# Minibinder design against a Gemmata massiliana esterase

The target is an esterase from Gemmata massiliana, possibly a single domain of it, and the binder has 64 residues.

Target sequence: MRASNGVVLKTLPKGAPIGKTGGSNEFLAFIEGELKPLIERKYAIDRKRQTLFGHSFGGLFALHVLFSKPEAFQTYVASSPSIWWNDRSVLAEEKAFAEKFAGKIVSARVLVTVGGWEQQAGVKVSKERAEMLRDRRVVDNAKELAARLEKSAVKGLTVAFREFAEEDHGSVVLPAASRGVRFALESP

Starting design: MDYDLEELFLFIFPPDDFDDDDDDGDFFIIAFMNPDGTQLKLVFLYPKDGELKTEELVLKREKK

Folding the sequences together gives this model.
């Protein structure tokens, strides 16, 4: 069993999970103000090859950072991002990002991944769960977002989309992380 | 792949609190590469017991 612990943050804000409304800016401030300096004191780090990977609501956070402070990382991996959350409010952030940087250079590599069974389940589920998966559109939202970014007027973006056939929300984590690490290692 | 992905697999498993309504498992990996590209430092971040916990793993490029 893994026993190593690096840094323990103080208590998370009540009712504001990381990657959801109300906590994202505080988490980014922790990463930039505390985590990165701590790691840089312990290890030799290339500050131009930093990757943010997040899964589910963590994937939503990765998109939020890309759209609000793209210089924070050079590679972004959004694994099964919960774009459906909060009436898909992250799409307004995407629009603002595309408008703010239209015709400008944002040097970022972006990988968006999903499991193929995250919208239409590959196994029998209750009618209620099947409807929830269909309504959340995890696969289509991610695919459409990646396509919009690829075609946007923002220069310097490398955008990739990967759907892992026959993976659900939980089982996709390993292949997404494996591909995400490889995507980060392909950075110049 | 020059890195040992089995070690990564053991490191990044989702939390045990998964259920039928579990459509998230808030976790993050921040990866830092060293200047010569021979080491990738992974910092795994996850919530637990009202705190944000971290774990660290170093993947080393296999030499040929």
């Amino acid at each position: 069993m893994r026993a190593s612990n690096g840094v323990v943050l103080k208590t998370l804000p009540k009712g504001a999970p990381i990657g959801k409304t109300g906590g994202s800016n505080e988490f980014l401030a922790f990463i930039e103000g505390e985590l990165k300096p701590l790691i840089e004191r312990k290890y030799a780090i290339d500050r131009k090859r930093q990757t943010l990977f997040g899964h589910s609501f963590g994937g939503l956070f990765a998109l939020h950072v890309l759209f609000s402070k793209p210089e924070a990382f050079q590679t972004y991996v959004a694994s099964s991002p919960s774009i459906w959350w909060n009436d898909r409010s992250v799409l307004a952030e995407e629009k603002a990002f595309a408008e703010k940087f239209a015709g400008k250079i944002v040097s970022a590599r972006v990988l968006v991944t999903v499991g193929g069974w995250e919208q239409q389940a590959g196994v029998k589920v209750s009618k209620e769960r099947a409807e929830m998966l269909r309504d959340r559109r995890v696969v289509d939202n991610a695919k459409e977002l990646a396509a919009r970014l690829e075609k946007s007027a923002v220069k310097g973006l490398t955008v990739a989309f990967r759907e892992f056939a026959e993976e659900d929300h939980g089982s996709v984590v390993l292949p997404a992380a494996s591909r995400g690490v490889r995507f980060a290692l392909e950075s110049p | 792949m020059d890195y040992d992905l089995e070690e990564l697999f053991l490191f990044i498993f989702p939390p045990d609190d998964f259920d039928d309504d579990d459509d998230d498992g808030d976790f993050f990996i921040i990866a830092f590469m060293n200047p010569d590209g021979t080491q990738l430092k992974l910092v795994f971040l996850y919530p637990k017991d009202g705190e944000l916990k971290t774990e660290e793993l170093v993947l080393k490029r296999e030499k040929k």

The binder's first strand pairs with target Thr51, Phe53 and His55, laying its own Phe28, Ile30 and Phe32 against largely hydrophobic side chains. Its helix rests on target Leu174 and Val181, and its third strand pairs with target Val7 and Leu9. All structures and binding effects here are computed, not measured, and could be mistaken.

## Variant 1

The predicted outcome of Ala31→Leu and Glu51→Pro is essentially no change in binding. Leu31 keeps its backbone bond to target Thr51 and adds packing there and on target Val181, while position 51 stays peripheral. Contacts lost elsewhere may offset the gain. The starting design remains the current lead.

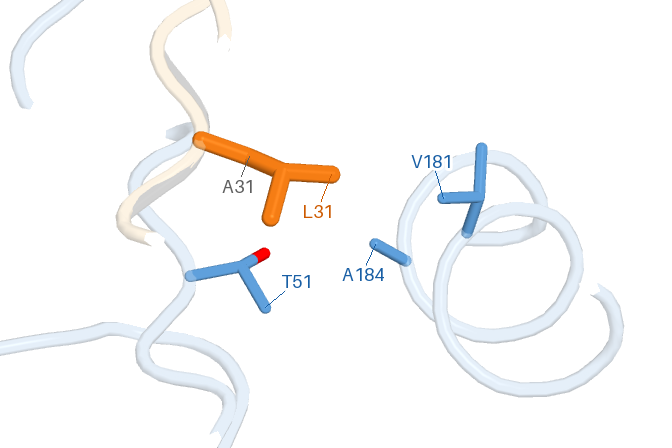
Ala31→Leu beside target Thr51, Val181 and Ala184, with the old side chain gray, the new one orange and target residues blue. In every panel, a dashed line is a polar contact in that particular model; a bond that most other predictions lack is treated as absent in the text.

## Variant 2

Put simply, Gly25→Gln, Phe28→Tyr and Lys41→Asp are predicted to make the binder stick less tightly. The pose changes. Phe28 lies among target Ile18, Phe27, Gly58 and Phe61, but Tyr28 retains only Phe27, perhaps because its hydroxyl suits that greasy pocket poorly. Asp41 loses the hydrogen bond to target Tyr43, and Gln25 finds no lasting partner.

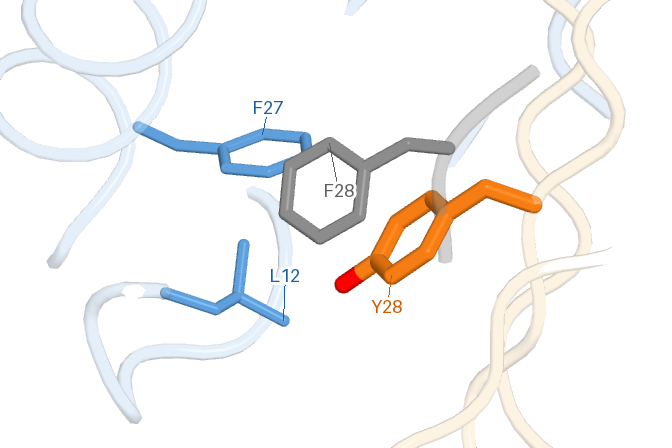
Phe28→Tyr with target Leu12 and Phe27, the old binder overlaid on the new pose.

## Variant 3

Phe11→Ile, Ile29→Leu and Ile30→Gln appear, in the model, to impair binding severely. No reliable placement emerges, so there are no new contacts to read. In the current lead, Ile29 packs against target Phe53, and Ile30 against target Ile31 and Phe73. A polar glutamine in that hydrophobic spot is a plausible but unproven cause.

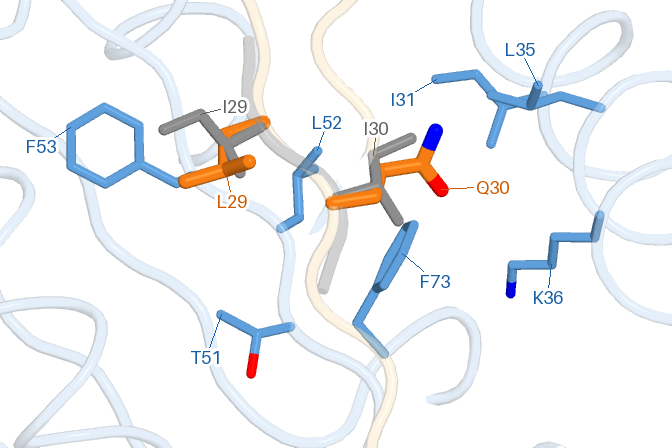
Ile30→Gln and Ile29→Leu near target Ile31, Phe53 and Phe73.

## Variant 4

With Leu5→Phe and Gly25→Met, the predicted hold on the target is much tighter. Both old residues only graze the surface. Phe5 now covers target Ala177, Ser178 and Val181, while Met25 lies against target His55 and Val173 and forms a backbone bond with target Phe57. Binder Glu6 and Phe9 also gain packing. Larger nonpolar side chains probably fill unused space at both sites, and this becomes the current lead.

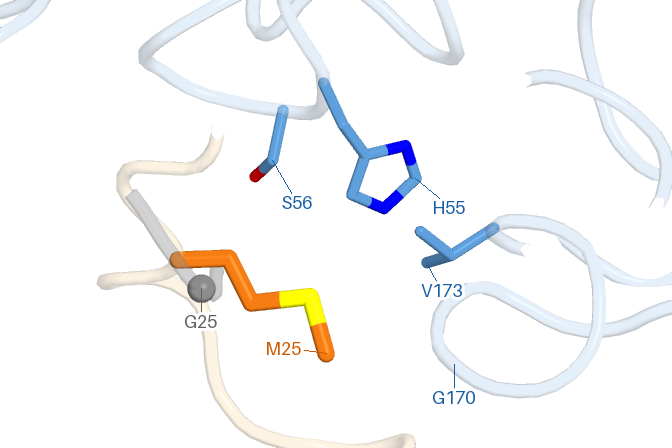
Gly25→Met with target His55, Ser56, Gly170 and Val173.

## Variant 5

With Met1→Gln, Phe9→Tyr and Asp22→Asn, the binder is expected to hold the target far less firmly. Phe9 spans target Val173, Leu174 and Ala177, whereas Tyr9 keeps only Leu174, suggesting that a hydroxyl is unwelcome here. Neither Gln1 nor Asn22 makes steady contact. The pose shifts, and binder Phe5 leaves target Ala177 and Val181.

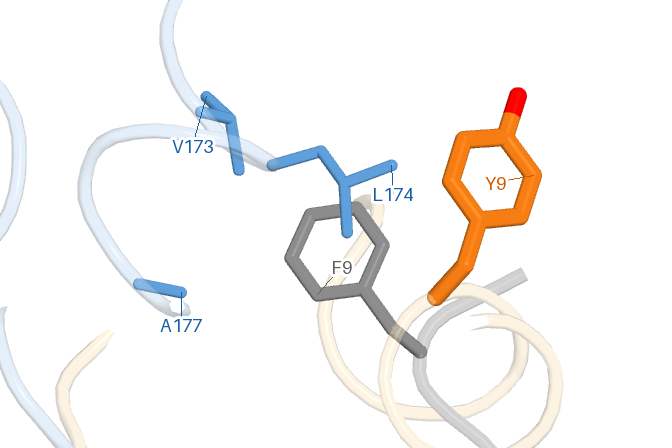
Phe9→Tyr with target Val173, Leu174 and Ala177.

## Variant 6

For Phe28→Val and Leu45→Arg, predicted binding goes down sharply. The shorter Val28 no longer reaches target Phe61. Arg45 gives up leucine's contact with target Leu35 and hydrogen-bonds to the backbone of target Gly15 and Ala16 as the pose shifts. These polar contacts apparently cannot replace the lost hydrophobic fit.

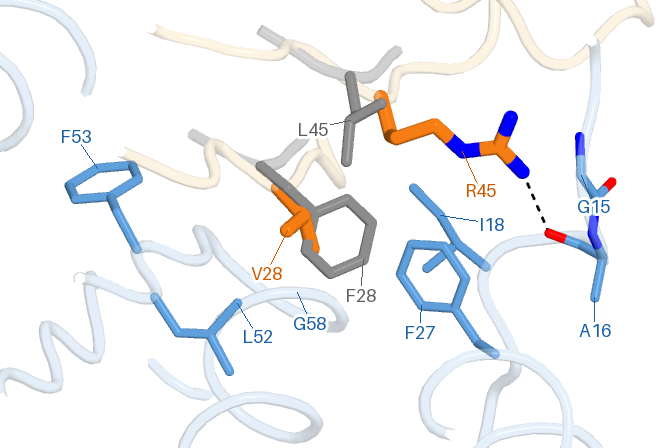
Phe28→Val and Leu45→Arg near target Gly15, Ala16, Ile18, Phe27 and Gly58.

## Variant 7

The computed outcome of Asp20→Glu, Phe27→Trp and Leu40→Met is a large loss in engagement. Asp20 touches target Asp168 and bonds to target Arg129 through a backbone hydrogen bond; Glu20 does neither. Trp27 retains the contacts with target Phe53, His55 and Val173, and Met40 stays on target Leu185. The binder's helix loses packing, possibly because the bulkier tryptophan crowds it.

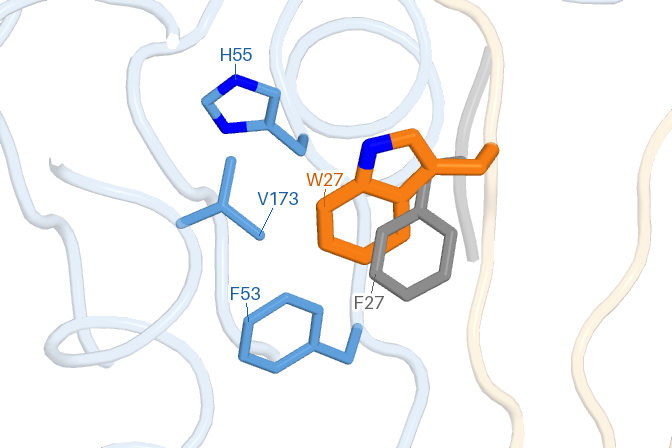
Phe27→Trp with target Phe53, His55 and Val173.

## Variant 8

Asp26→Ala, Leu45→Arg and Leu52→Val make the modelled binder stick much less tightly. Ala26 loses a hydrogen bond to the backbone of target Ile18 but adds packing on target Phe57. Arg45 again leaves target Leu35, and Val52 drops leucine's contacts with target Leu12, Ile18 and Phe27. The pose shifts, plausibly because this hydrophobic cluster is disrupted.

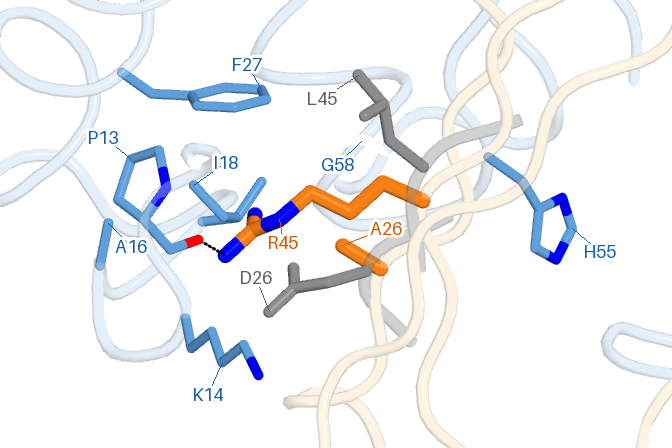
Asp26→Ala and Leu45→Arg near target Ala16, Ile18, Phe27 and His55.

## Variant 9

Asp26→Ala, Phe27→Leu and Thr54→Leu appear to improve predicted binding. Leu54 keeps its backbone pairing with target Val7 and packs against both Val7 and Leu9 of the target, a good match for a nonpolar side chain. Ala26 and Leu27 actually make fewer contacts, though Leu27 keeps its backbone bond to target His55.

Binder Glu6 gains a hydrogen bond to target Ser178, and binder Leu10 reaches target Leu174. A smaller residue 27 may let the helix settle, but no mutation is tested alone. All three carry forward in the current lead.

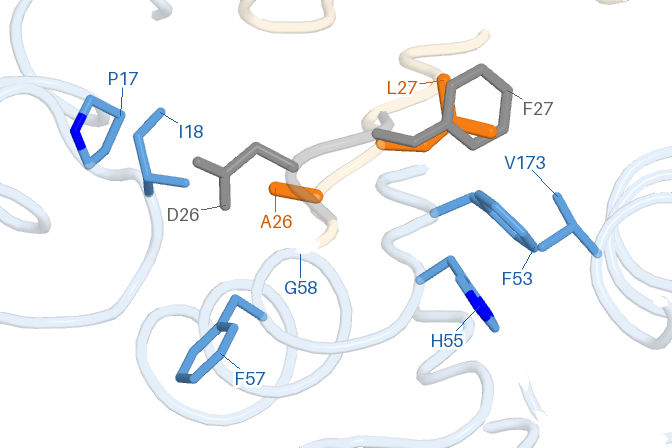
Phe27→Leu and Asp26→Ala near target Ile18, Phe53, His55, Phe57 and Val173.

## Variant 10

Phe9→Asp and Phe13→Lys leave the predicted hold looser. Asp9 trades packing on target Val173, Leu174 and Ala177 for a hydrogen bond to target Ser178, while Lys13 only brushes target Leu174. Binder Phe5 moves toward target Arg182 and Leu185. As with tyrosine, added polarity at position 9 seems to unseat the helix.

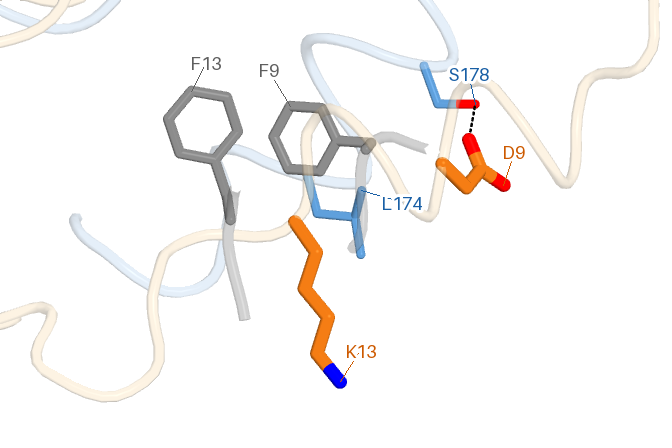
Phe9→Asp and Phe13→Lys with target Leu174 and Ser178, the old binder overlaid on the new pose.

## Variant 11

With Phe13→Lys and Phe32→Gln, the modelled binder holds the target much less firmly. Position 13 has no steady contact before or after. Gln32 stays on target Ile39 and Ile45 and hydrogen-bonds to target Gln50, but loses target Lys36. An amide probably covers this nonpolar surface less well than a ring. Some helix contacts also disappear.

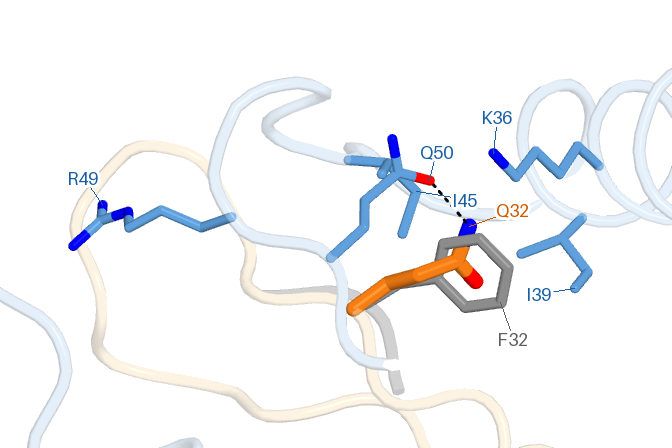
Phe32→Gln with target Lys36, Ile39, Ile45, Arg49 and Gln50.

## Variant 12

For Asp20→Glu, Phe32→Met and Leu42→Phe, expected binding goes down. The longer Glu20 loses the salt bridge to target Arg129 and the hydrogen bond to the backbone of target His169. Met32 keeps target Ile39 and Ile45 but misses Lys36, so hydrophobicity alone may not suffice. Phe42 touches target Val181, as leucine does.

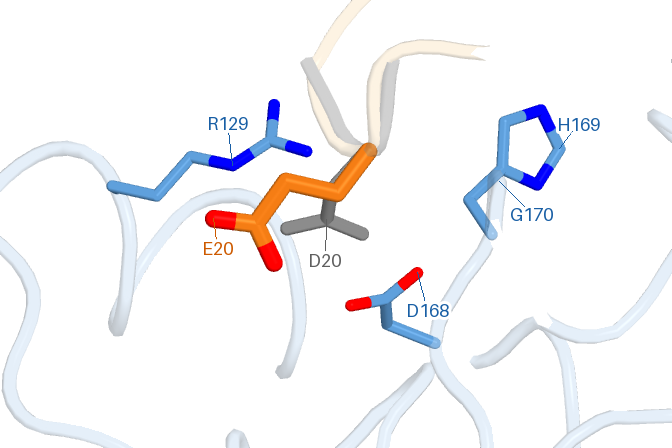
Asp20→Glu with target Arg129, Asp168, His169 and Gly170.

## Variant 13

The predicted outcome of Glu7→Lys, Ile12→Val and Phe32→Gln is a large loss. Positions 7 and 12 make no lasting target contact in either form. Gln32 lies against target Ile45 and Gln50, having left Lys36 and Ile39, and the binder's helix again sheds contacts. Suspicion falls on the glutamine, although the helix mutations could act indirectly.

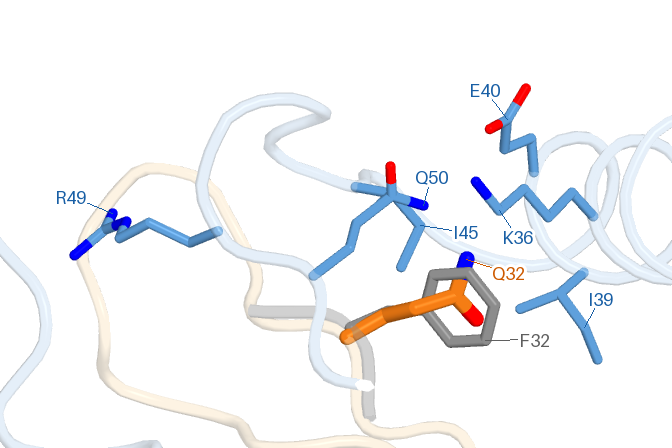
Phe32→Gln near target Lys36, Ile39, Ile45 and Gln50.

## Variant 14

Phe32→Val and Met33→Val are predicted to make the binder stick far less tightly. In a different pose, Val32 touches target Tyr43 and Ile45 but loses Lys36 and Ile39. Val33 loses methionine's packing on target Arg49 and Leu185, along with its backbone bonds to target Asp46 and Arg49. Valine may be too short to anchor this end of the strand.

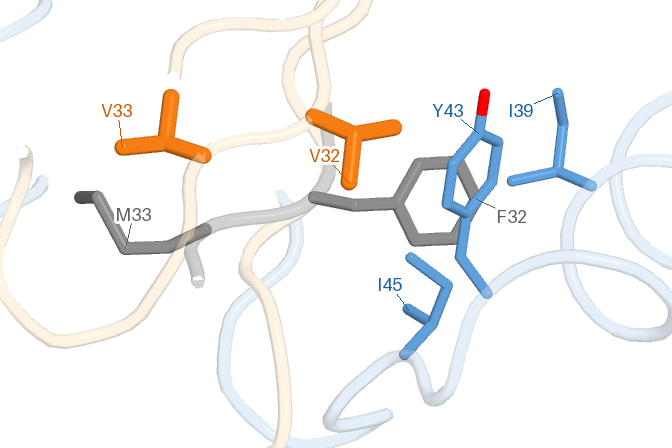
Phe32→Val and Met33→Val with target Ile39, Tyr43 and Ile45, the old binder overlaid on the new pose.

## Variant 15

Glu51→Tyr and Val58→Leu appear to impair computed binding severely. Tyr51 rests on target Val8 just as glutamate does, and Leu58 gains contact with target Met1. These local contacts do not explain the result. Farther away, binder Phe5 loses target Ala177, and binder Glu6 loses target Leu174 and Ser178.

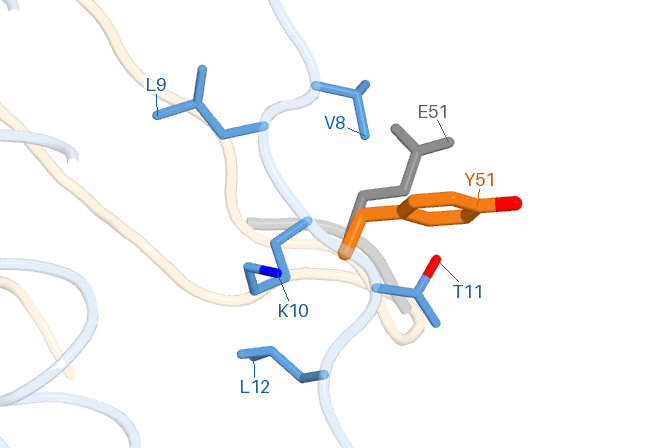
Glu51→Tyr beside target Val8, Leu9, Lys10, Thr11 and Leu12.

## The resulting design

Variant 9 is the best overall, with far better predicted binding than the start and a confidently modelled interface. It carries Leu5→Phe, Gly25→Met, Asp26→Ala, Phe27→Leu and Thr54→Leu.

Final sequence: MDYDFEELFLFIFPPDDFDDDDDDMALFIIAFMNPDGTQLKLVFLYPKDGELKLEELVLKREKK

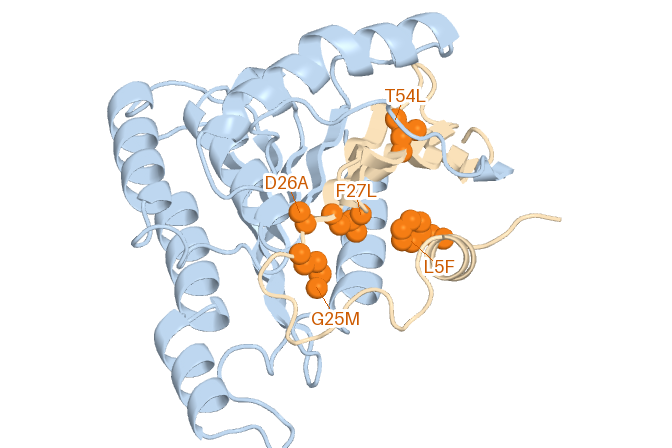
The final complex, with the target pale blue, the binder pale orange and side chains that differ from the start as orange spheres.

## What this target wants

The predictions favor a binder strand paired along target Thr51 to His55 and anchored by nonpolar side chains: Phe28 against target Phe27 and Phe61, Ile30 against target Ile31 and Phe73, Phe32 against target Lys36, Ile39 and Ile45, and Met33 against target Arg49 and Leu185. They also favor phenylalanines at binder positions 5 and 9, covering the target helix from Val173 to Val181.

Around this core, the preferred binder has methionine at 25, modest side chains at 26 and 27, leucines at 45, 52 and 54, and a short aspartate at 20 facing target Arg129.

Since mutations always come in groups, the cautions are inferences: avoid polar groups at binder positions 9, 28, 30 and 32, valine at 28, 32, 33 and 52, arginine at 45, and glutamate at 20. In these models, a new hydrogen bond seldom makes up for lost hydrophobic packing.